Side-chain requirements of a nanobody directed at an LprI family protein

The target, a lysozyme inhibitor LprI family protein from Intestinibacter (possibly a single domain of it), posed a problem of mixed chemistry. Its site combined nonpolar patches on helices with acidic and basic side chains and an acid-rich loop, so a binder had to cover greasy surface while accommodating charges of both signs. All structures and binding outcomes here came from computation, not experiment.

Target sequence: MQTDERQQIDDIPWIEVRRIAAESYQMWDDKLNEIYGVLKQELPANEMAALKQEEIQWINERDSAVKQVEIQNGPGTYAPYEMSMTKLSMTRDRCYELVNSYFK

Starting nanobody sequence: EVQLVESGGGLVQAGGSLRLSCAASGSISDIFMIGWYRQAPGKQRVVVASIVNNGTILYSNSVKGRFTISRDNAKNTVYLQMNSLKPEDTAVYYCWLKDLSRREYWGQGTQVTVSS

Co-folded model of the target and the binder:
């Protein structure tokens, strides 16, 4: 309700803001794929197998979080914006987690 | 724990100018969007101007051509240059920031009063 009400009051295009959030998400997703690719080349096989399982679980957690944001915000144009912001924040955080855990 | 502090409000005659500043301090994550809202007496808080993290600047239609938003990245400060002020611009102006972790922060507001 508050999300839809804010959208109705503000006269900026949330569709455009959502597009910009999606661009930022894509940049971080590209960085995540680059980080993962480096680790795939450098880690011992057993550590890489463990990391692969972690990433599969993390992807499921991200998909779940995005679905919850969709449910919480309901129909309208604000929900896609918040879904993109959720993908962005979680993917950025994952990049930092992998860098902190494996590089140095 | 971001704090936003506005300054630059005041009383000005119609046709005049004011420049608002908003200084952001504290543990600031990467900013997604920063800008200004205003709330006129008896009305809802509405967007005035914003800067998105890709550099895109968005203005409400009521202020286009009269207001200019700008940012000093080194100081984490955003400005609103308000020219050709009208009585209908009278409001409390709030600085607002949304970061890449989806947190929103609001300043306490600064009063702008435009007399005829």
């Amino acid at each position: 309700m508050q999300t839809d009400e804010r959208q109705q009051i503000d006269d900026i295009p949330w569709i455009e803001v959502r597009r910009i959030a999606a661009e930022s998400y894509q940049m971080w997703d590209d960085k995540l794929n680059e980080i993962y690719g480096v680790l795939k080349q450098e880690l011992p096989a057993n550590e890489m197998a463990a990391l692969k399982q972690e990433e599969i679980q993390w992807i499921n957690e991200r998909d779940s979080a995005v679905k919850q944001v969709e449910i919480q915000n309901g129909p309208g144009t604000y929900a896609p914006y918040e879904m993109s912001m959720t993908k962005l924040s979680m993917t950025r955080d994952r990049c930092y987690e992998l860098v902190n855990s494996y590089f140095k | 724990e971001v704090q936003l502090v506005e300054s630059g409000g005041g009383l000005v005659q119609a046709g005049g100018s004011l420049r608002l500043s908003c200084a952001a301090s504290g543990s600031i994550s990467d900013i997604f969007m920063i800008g200004w809202y205003r709330q006129a007496p008896g009305k809802q808080r509405v967007v005035v101007a914003s800067i998105v993290n890709n550099g895109t600047i968005l203005y409400s239609n009521s202020v286009k051509g009269r207001f200019t938003i700008s940012r000093d990245n080194a100081k984490n400060t955003v400005y609103l240059q308000m020219n050709s002020l009208k009585p209908e611009d009278t409001a409390v102006y709030y600085c607002w920031l949304k970061d890449l972790s989806r947190r929103e922060y609001w300043g306490q507001g600064t009063q702008v009063t435009v007399s005829s």

Residues are numbered sequentially along each chain, not by an antibody scheme. Each variant was built on and compared with the best design so far, called the reference, which was initially the starting nanobody.

(1) Tyrosine in place of Phe32, in CDR1, was predicted to be very harmful. The phenylalanine had nestled among the target's Val17, Ile20, Ala21, Tyr81 and Met85, whereas the variant could not be placed reliably. This largely nonpolar pocket probably had no room or partner for a hydroxyl.

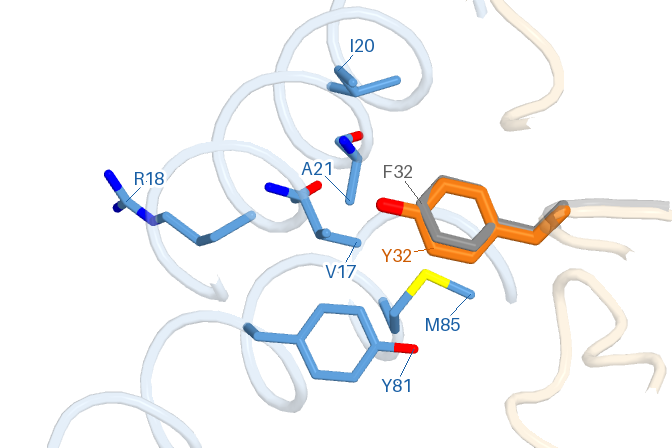
Tyrosine in place of Phe32, overlaid on the reference pose near target Val17, Tyr81 and Met85, with the old side chain gray, the new orange and target residues blue. Dashes in these pictures mark polar contacts in a single prediction; a bond that most other predictions lack is treated as absent in the text.

(2) With glutamine in place of Asp30 (CDR1), serine in place of Asn54 and methionine in place of Leu58 (both CDR2), predicted affinity was far lower. Asp30 had formed a salt bridge with target Arg92, while Asn54 and Leu58 had touched target Ile20 and Ile12, respectively. No dependable pose emerged, and no single swap could be blamed.

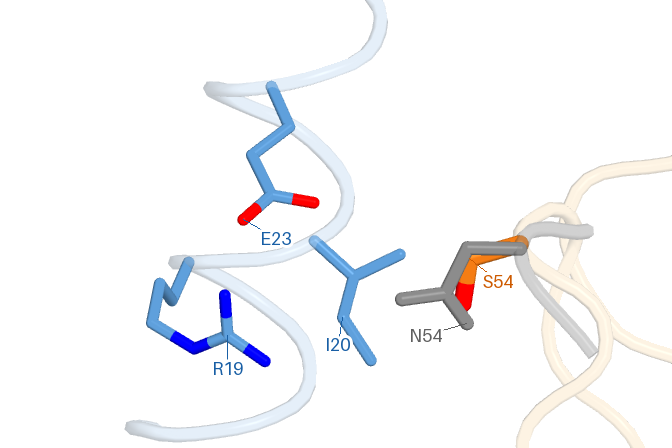
Serine in place of Asn54, overlaid on the reference pose near target Arg19, Ile20 and Glu23.

(3) Phenylalanine in place of Asn53, in CDR2, was predicted to bind much worse. The asparagine had hydrogen-bonded to target Ser24, and the variant's position was uncertain. A broad, rigid ring may have fitted poorly against the helix there.

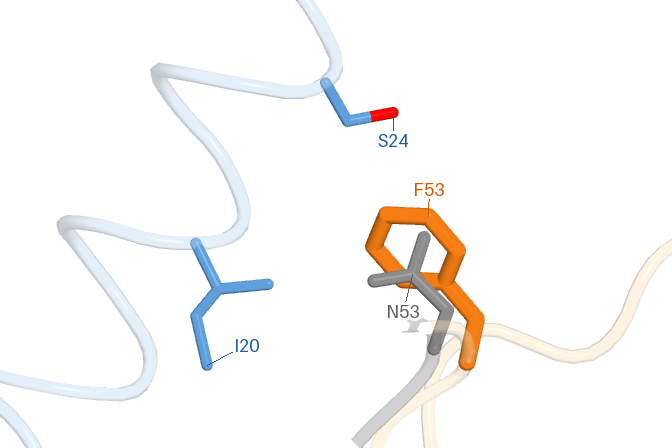
Phenylalanine in place of Asn53, with target Ile20 and Ser24.

(4) Tyrosine in place of Phe32, phenylalanine in place of Asn54 and histidine in place of Ser101 (CDR3) were together predicted to be very harmful. Ser101 had only grazed target Ser89 and Arg92. No credible complex resulted, but since Tyr32 alone had done the same, little was learned about the other swaps.

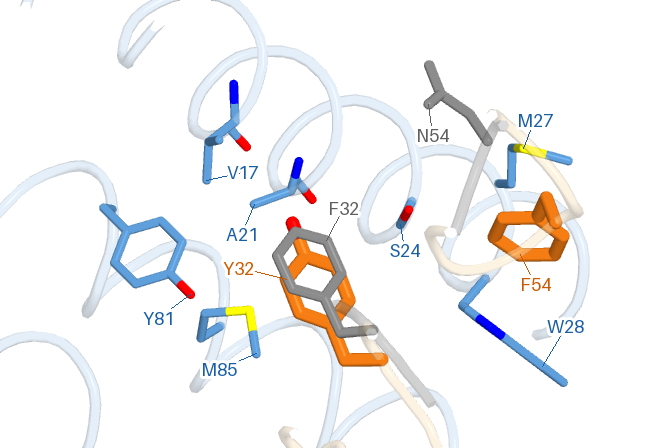
Tyrosine and phenylalanine in place of Phe32 and Asn54, with target Val17, Ser24, Trp28 and Tyr81.

(5) Aspartate in place of Phe32, serine in place of Thr56 (CDR2) and histidine in place of Leu100 (CDR3) lowered predicted affinity sharply. Thr56 had rested on target Ile20, and Leu100 on target Leu88 and Arg92. The pose became unreliable. Burying a carboxylate in the Phe32 pocket was a plausible cause, though not an isolated one.

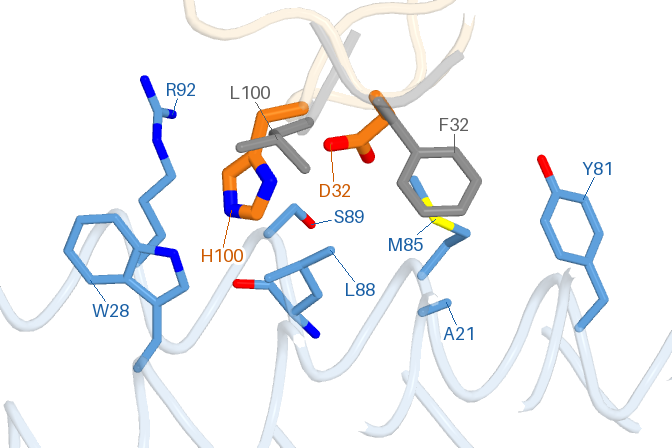
Aspartate and histidine in place of Phe32 and Leu100, overlaid on the reference pose near target Tyr81, Met85, Leu88 and Arg92.

(6) The variant with alanine in place of Leu100 was predicted to bind far worse, and its orientation was unresolved. A methyl group presumably could not span the surface that leucine had covered on target Leu88 and Arg92.

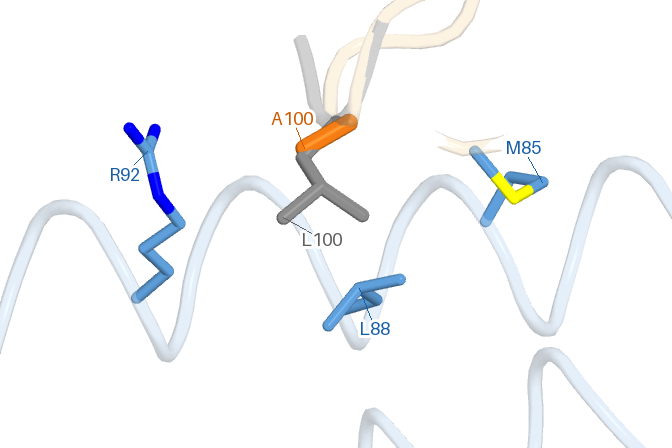
Alanine in place of Leu100, overlaid on the reference pose near target Met85, Leu88 and Arg92.

(7) Serine in place of Phe32 was predicted to be severely harmful, leaving no trustworthy pose. A small polar group would have left the target's pocket mostly empty. Together with the tyrosine result, this suggested a need for both the size and the nonpolar character of phenylalanine.

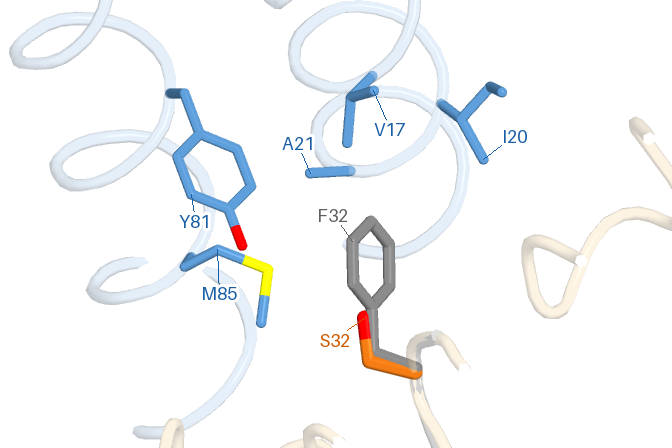
Serine in place of Phe32, overlaid on the reference pose near target Val17, Ile20, Tyr81 and Met85.

(8) With phenylalanine in place of Asn53 and, in CDR3, valine in place of Lys98 and glycine in place of Arg102, predicted affinity fell steeply. Both basic residues had formed salt bridges with target Glu82, and they had hydrogen-bonded to target Tyr81 and Thr86, respectively. Removing their charges may have contributed to the uncertain pose, although Phe53 alone had sufficed to produce one.

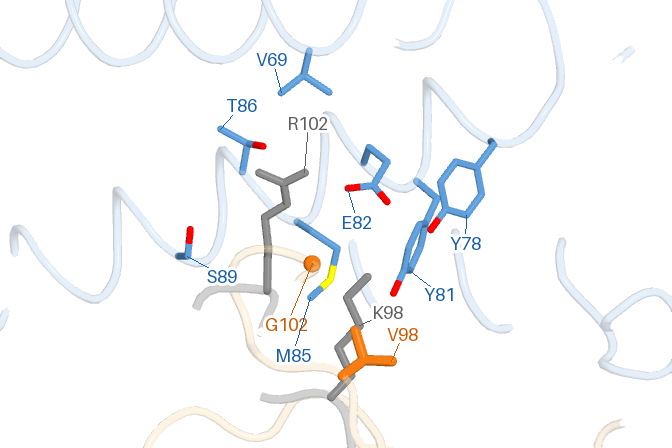
Valine and glycine in place of Lys98 and Arg102, with target Tyr81, Glu82, Met85 and Thr86.

(9) Isoleucine in place of Asp99, in CDR3, was predicted to be harmful. The aspartate had merely brushed target Met85, so its contacts did not explain why the variant lacked a reliable pose. An effect on loop shape was possible.

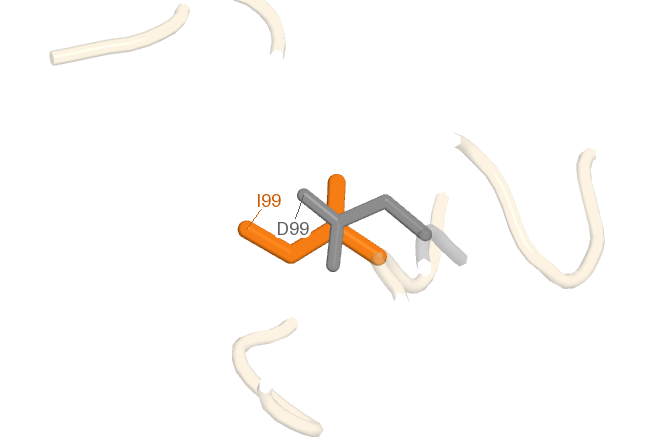
Isoleucine in place of Asp99, with no target residue near enough to draw.

(10) For histidine in place of Lys98, predicted affinity was lower. Histidine kept the hydrogen bond and packing with target Tyr81 but lost the salt bridge to target Glu82, as might be expected of a shorter, mostly neutral side chain. The binder's Glu104 no longer lay near the like-charged Glu82, which apparently did not compensate. The starting nanobody remained the reference.

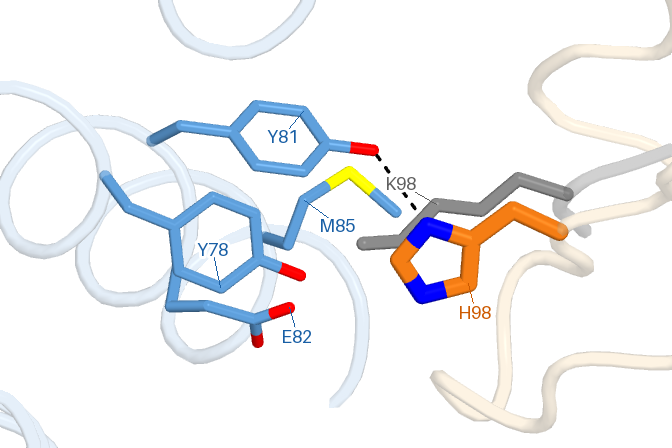
Histidine in place of Lys98, with target Tyr78, Tyr81 and Glu82.

(11) Methionine in place of Leu100 was predicted to be helpful, and this variant became the reference. Methionine lay against the same target residues, Leu88 and Arg92, while the binder's Lys98 ceased to pack against Tyr81. These contacts did not account for the gain, though a flexible, unbranched chain may have followed the surface more closely.

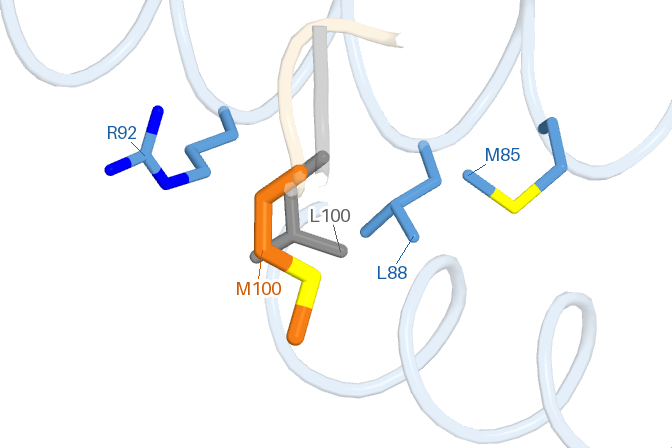
Methionine in place of Leu100, with target Met85, Leu88 and Arg92.

(12) The variant with methionine in place of Asn53 was predicted to bind better and was carried forward. Packing against target Ser24 replaced the hydrogen bond, and the binder's Phe32 shifted its contact from Ile20 toward Tyr81. The hydrogen bond thus seemed dispensable, and a pliable chain apparently fitted where phenylalanine had not.

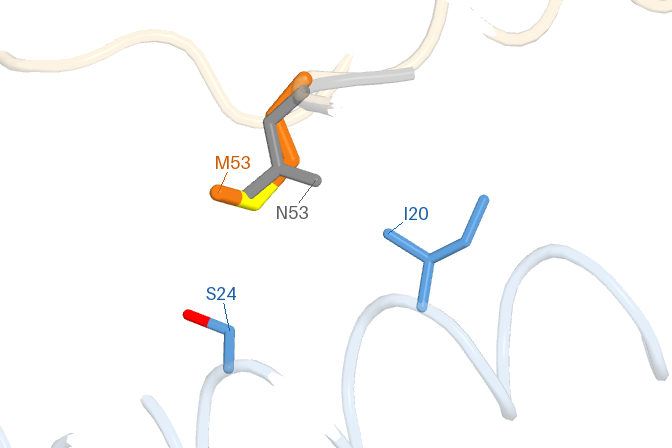
Methionine in place of Asn53, with target Ile20 and Ser24.

(13) Tyrosine in place of Trp96, arginine in place of Lys98 and threonine in place of Asp99, all in CDR3, raised predicted affinity and were all retained. Arg98 preserved the hydrogen bond to target Tyr81 and the salt bridge to Glu82. Thr99 still only skimmed target Met85, and Tyr96 lacked even the tryptophan's marginal contact with target Arg6. In the framework, Val47 gained packing on target Trp14 and Ser62 a hydrogen bond to Asp10, while Gln44, Val46 and Asn61 lost contacts with target Glu5, Ile9 and Asp11, respectively. No one swap could be credited.

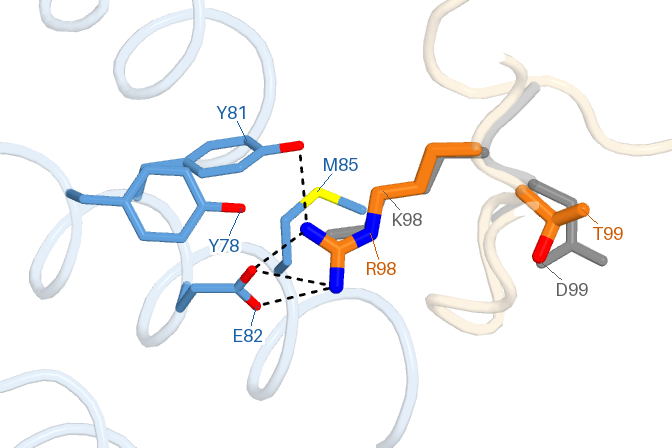
Arginine and threonine in place of Lys98 and Asp99, with target Tyr81, Glu82 and Met85.

(14) With tyrosine in place of Asp30, the nanobody was predicted to bind worse. The ring lay against target Arg92, but this was probably a poor substitute for the salt bridge. The new Val47 and Ser62 contacts also vanished, although the binder's Gln44 regained target Glu5 and its Glu104 paired with target Arg6.

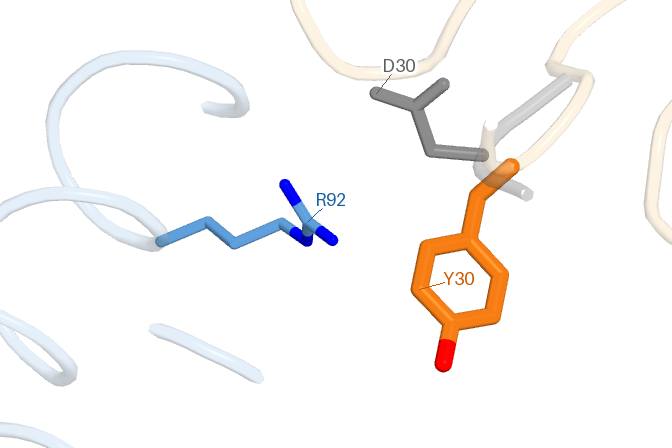
Tyrosine in place of Asp30, with target Arg92.

(15) Glycine in place of Asp30, phenylalanine in place of Tyr59 (CDR2) and serine in place of Arg102 were jointly predicted to be very harmful. Tyr59 had made only glancing contact with the target's loop, whereas the other swaps removed the partners of target Arg92 and Glu82. Those losses seemed the likelier reason that no convincing pose was found.

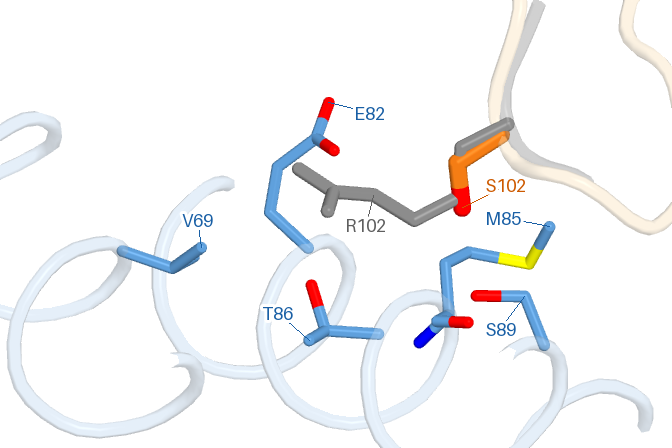
Serine in place of Arg102, with target Glu82, Met85, Thr86 and Ser89.

(16) Leucine in place of Met100, asparagine in place of Ser101 and tryptophan in place of Arg102 gave much lower predicted affinity, with no settled pose. Leucine had supported a complex earlier and Ser101 was peripheral, so suspicion fell mainly on tryptophan. It could not reproduce the arginine's salt bridge to target Glu82 and may have crowded Met85, Thr86 and Ser89.

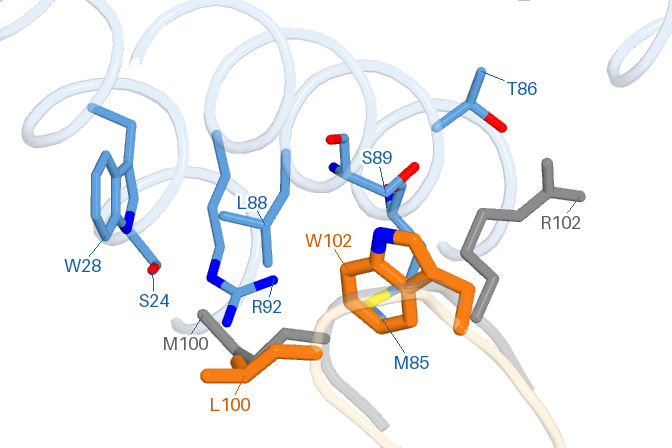
Leucine and tryptophan in place of Met100 and Arg102, overlaid on the reference pose near target Met85, Thr86, Leu88 and Arg92.

The best design overall was variant 13, carrying Met53, Tyr96, Arg98, Thr99 and Met100. It was predicted to bind far better than the starting nanobody, and its interface was modelled with confidence.

Final nanobody sequence: EVQLVESGGGLVQAGGSLRLSCAASGSISDIFMIGWYRQAPGKQRVVVASIVMNGTILYSNSVKGRFTISRDNAKNTVYLQMNSLKPEDTAVYYCYLRTMSRREYWGQGTQVTVSS

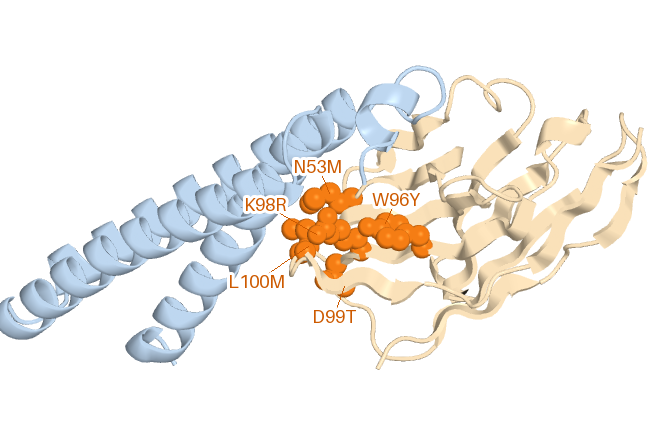
The final complex, with the target pale blue, the binder pale orange and side chains differing from the start shown as orange spheres.

The predictions favored a nonpolar core flanked by matched charges. On the binder, this meant phenylalanine at position 32, in the pocket formed by target Val17, Ala21, Tyr81, Met85 and Leu88, with flexible methionines at 53, against Ser24, and at 100, against Leu88 and Arg92. Aspartate at 30 suited target Arg92, and long basic side chains at 98 and 102 suited target Glu82, although position 102 was never changed alone. Binder Val52, Asn54 and Thr56 covered target Ile20, and the framework met the target's loop, but these contacts were not tested individually. The predictions argued against hydroxyl-bearing residues at 32, a phenyl ring at 53, a very small side chain at 100, isoleucine at 99, and swaps that gave up the salt bridges to Glu82 or Arg92.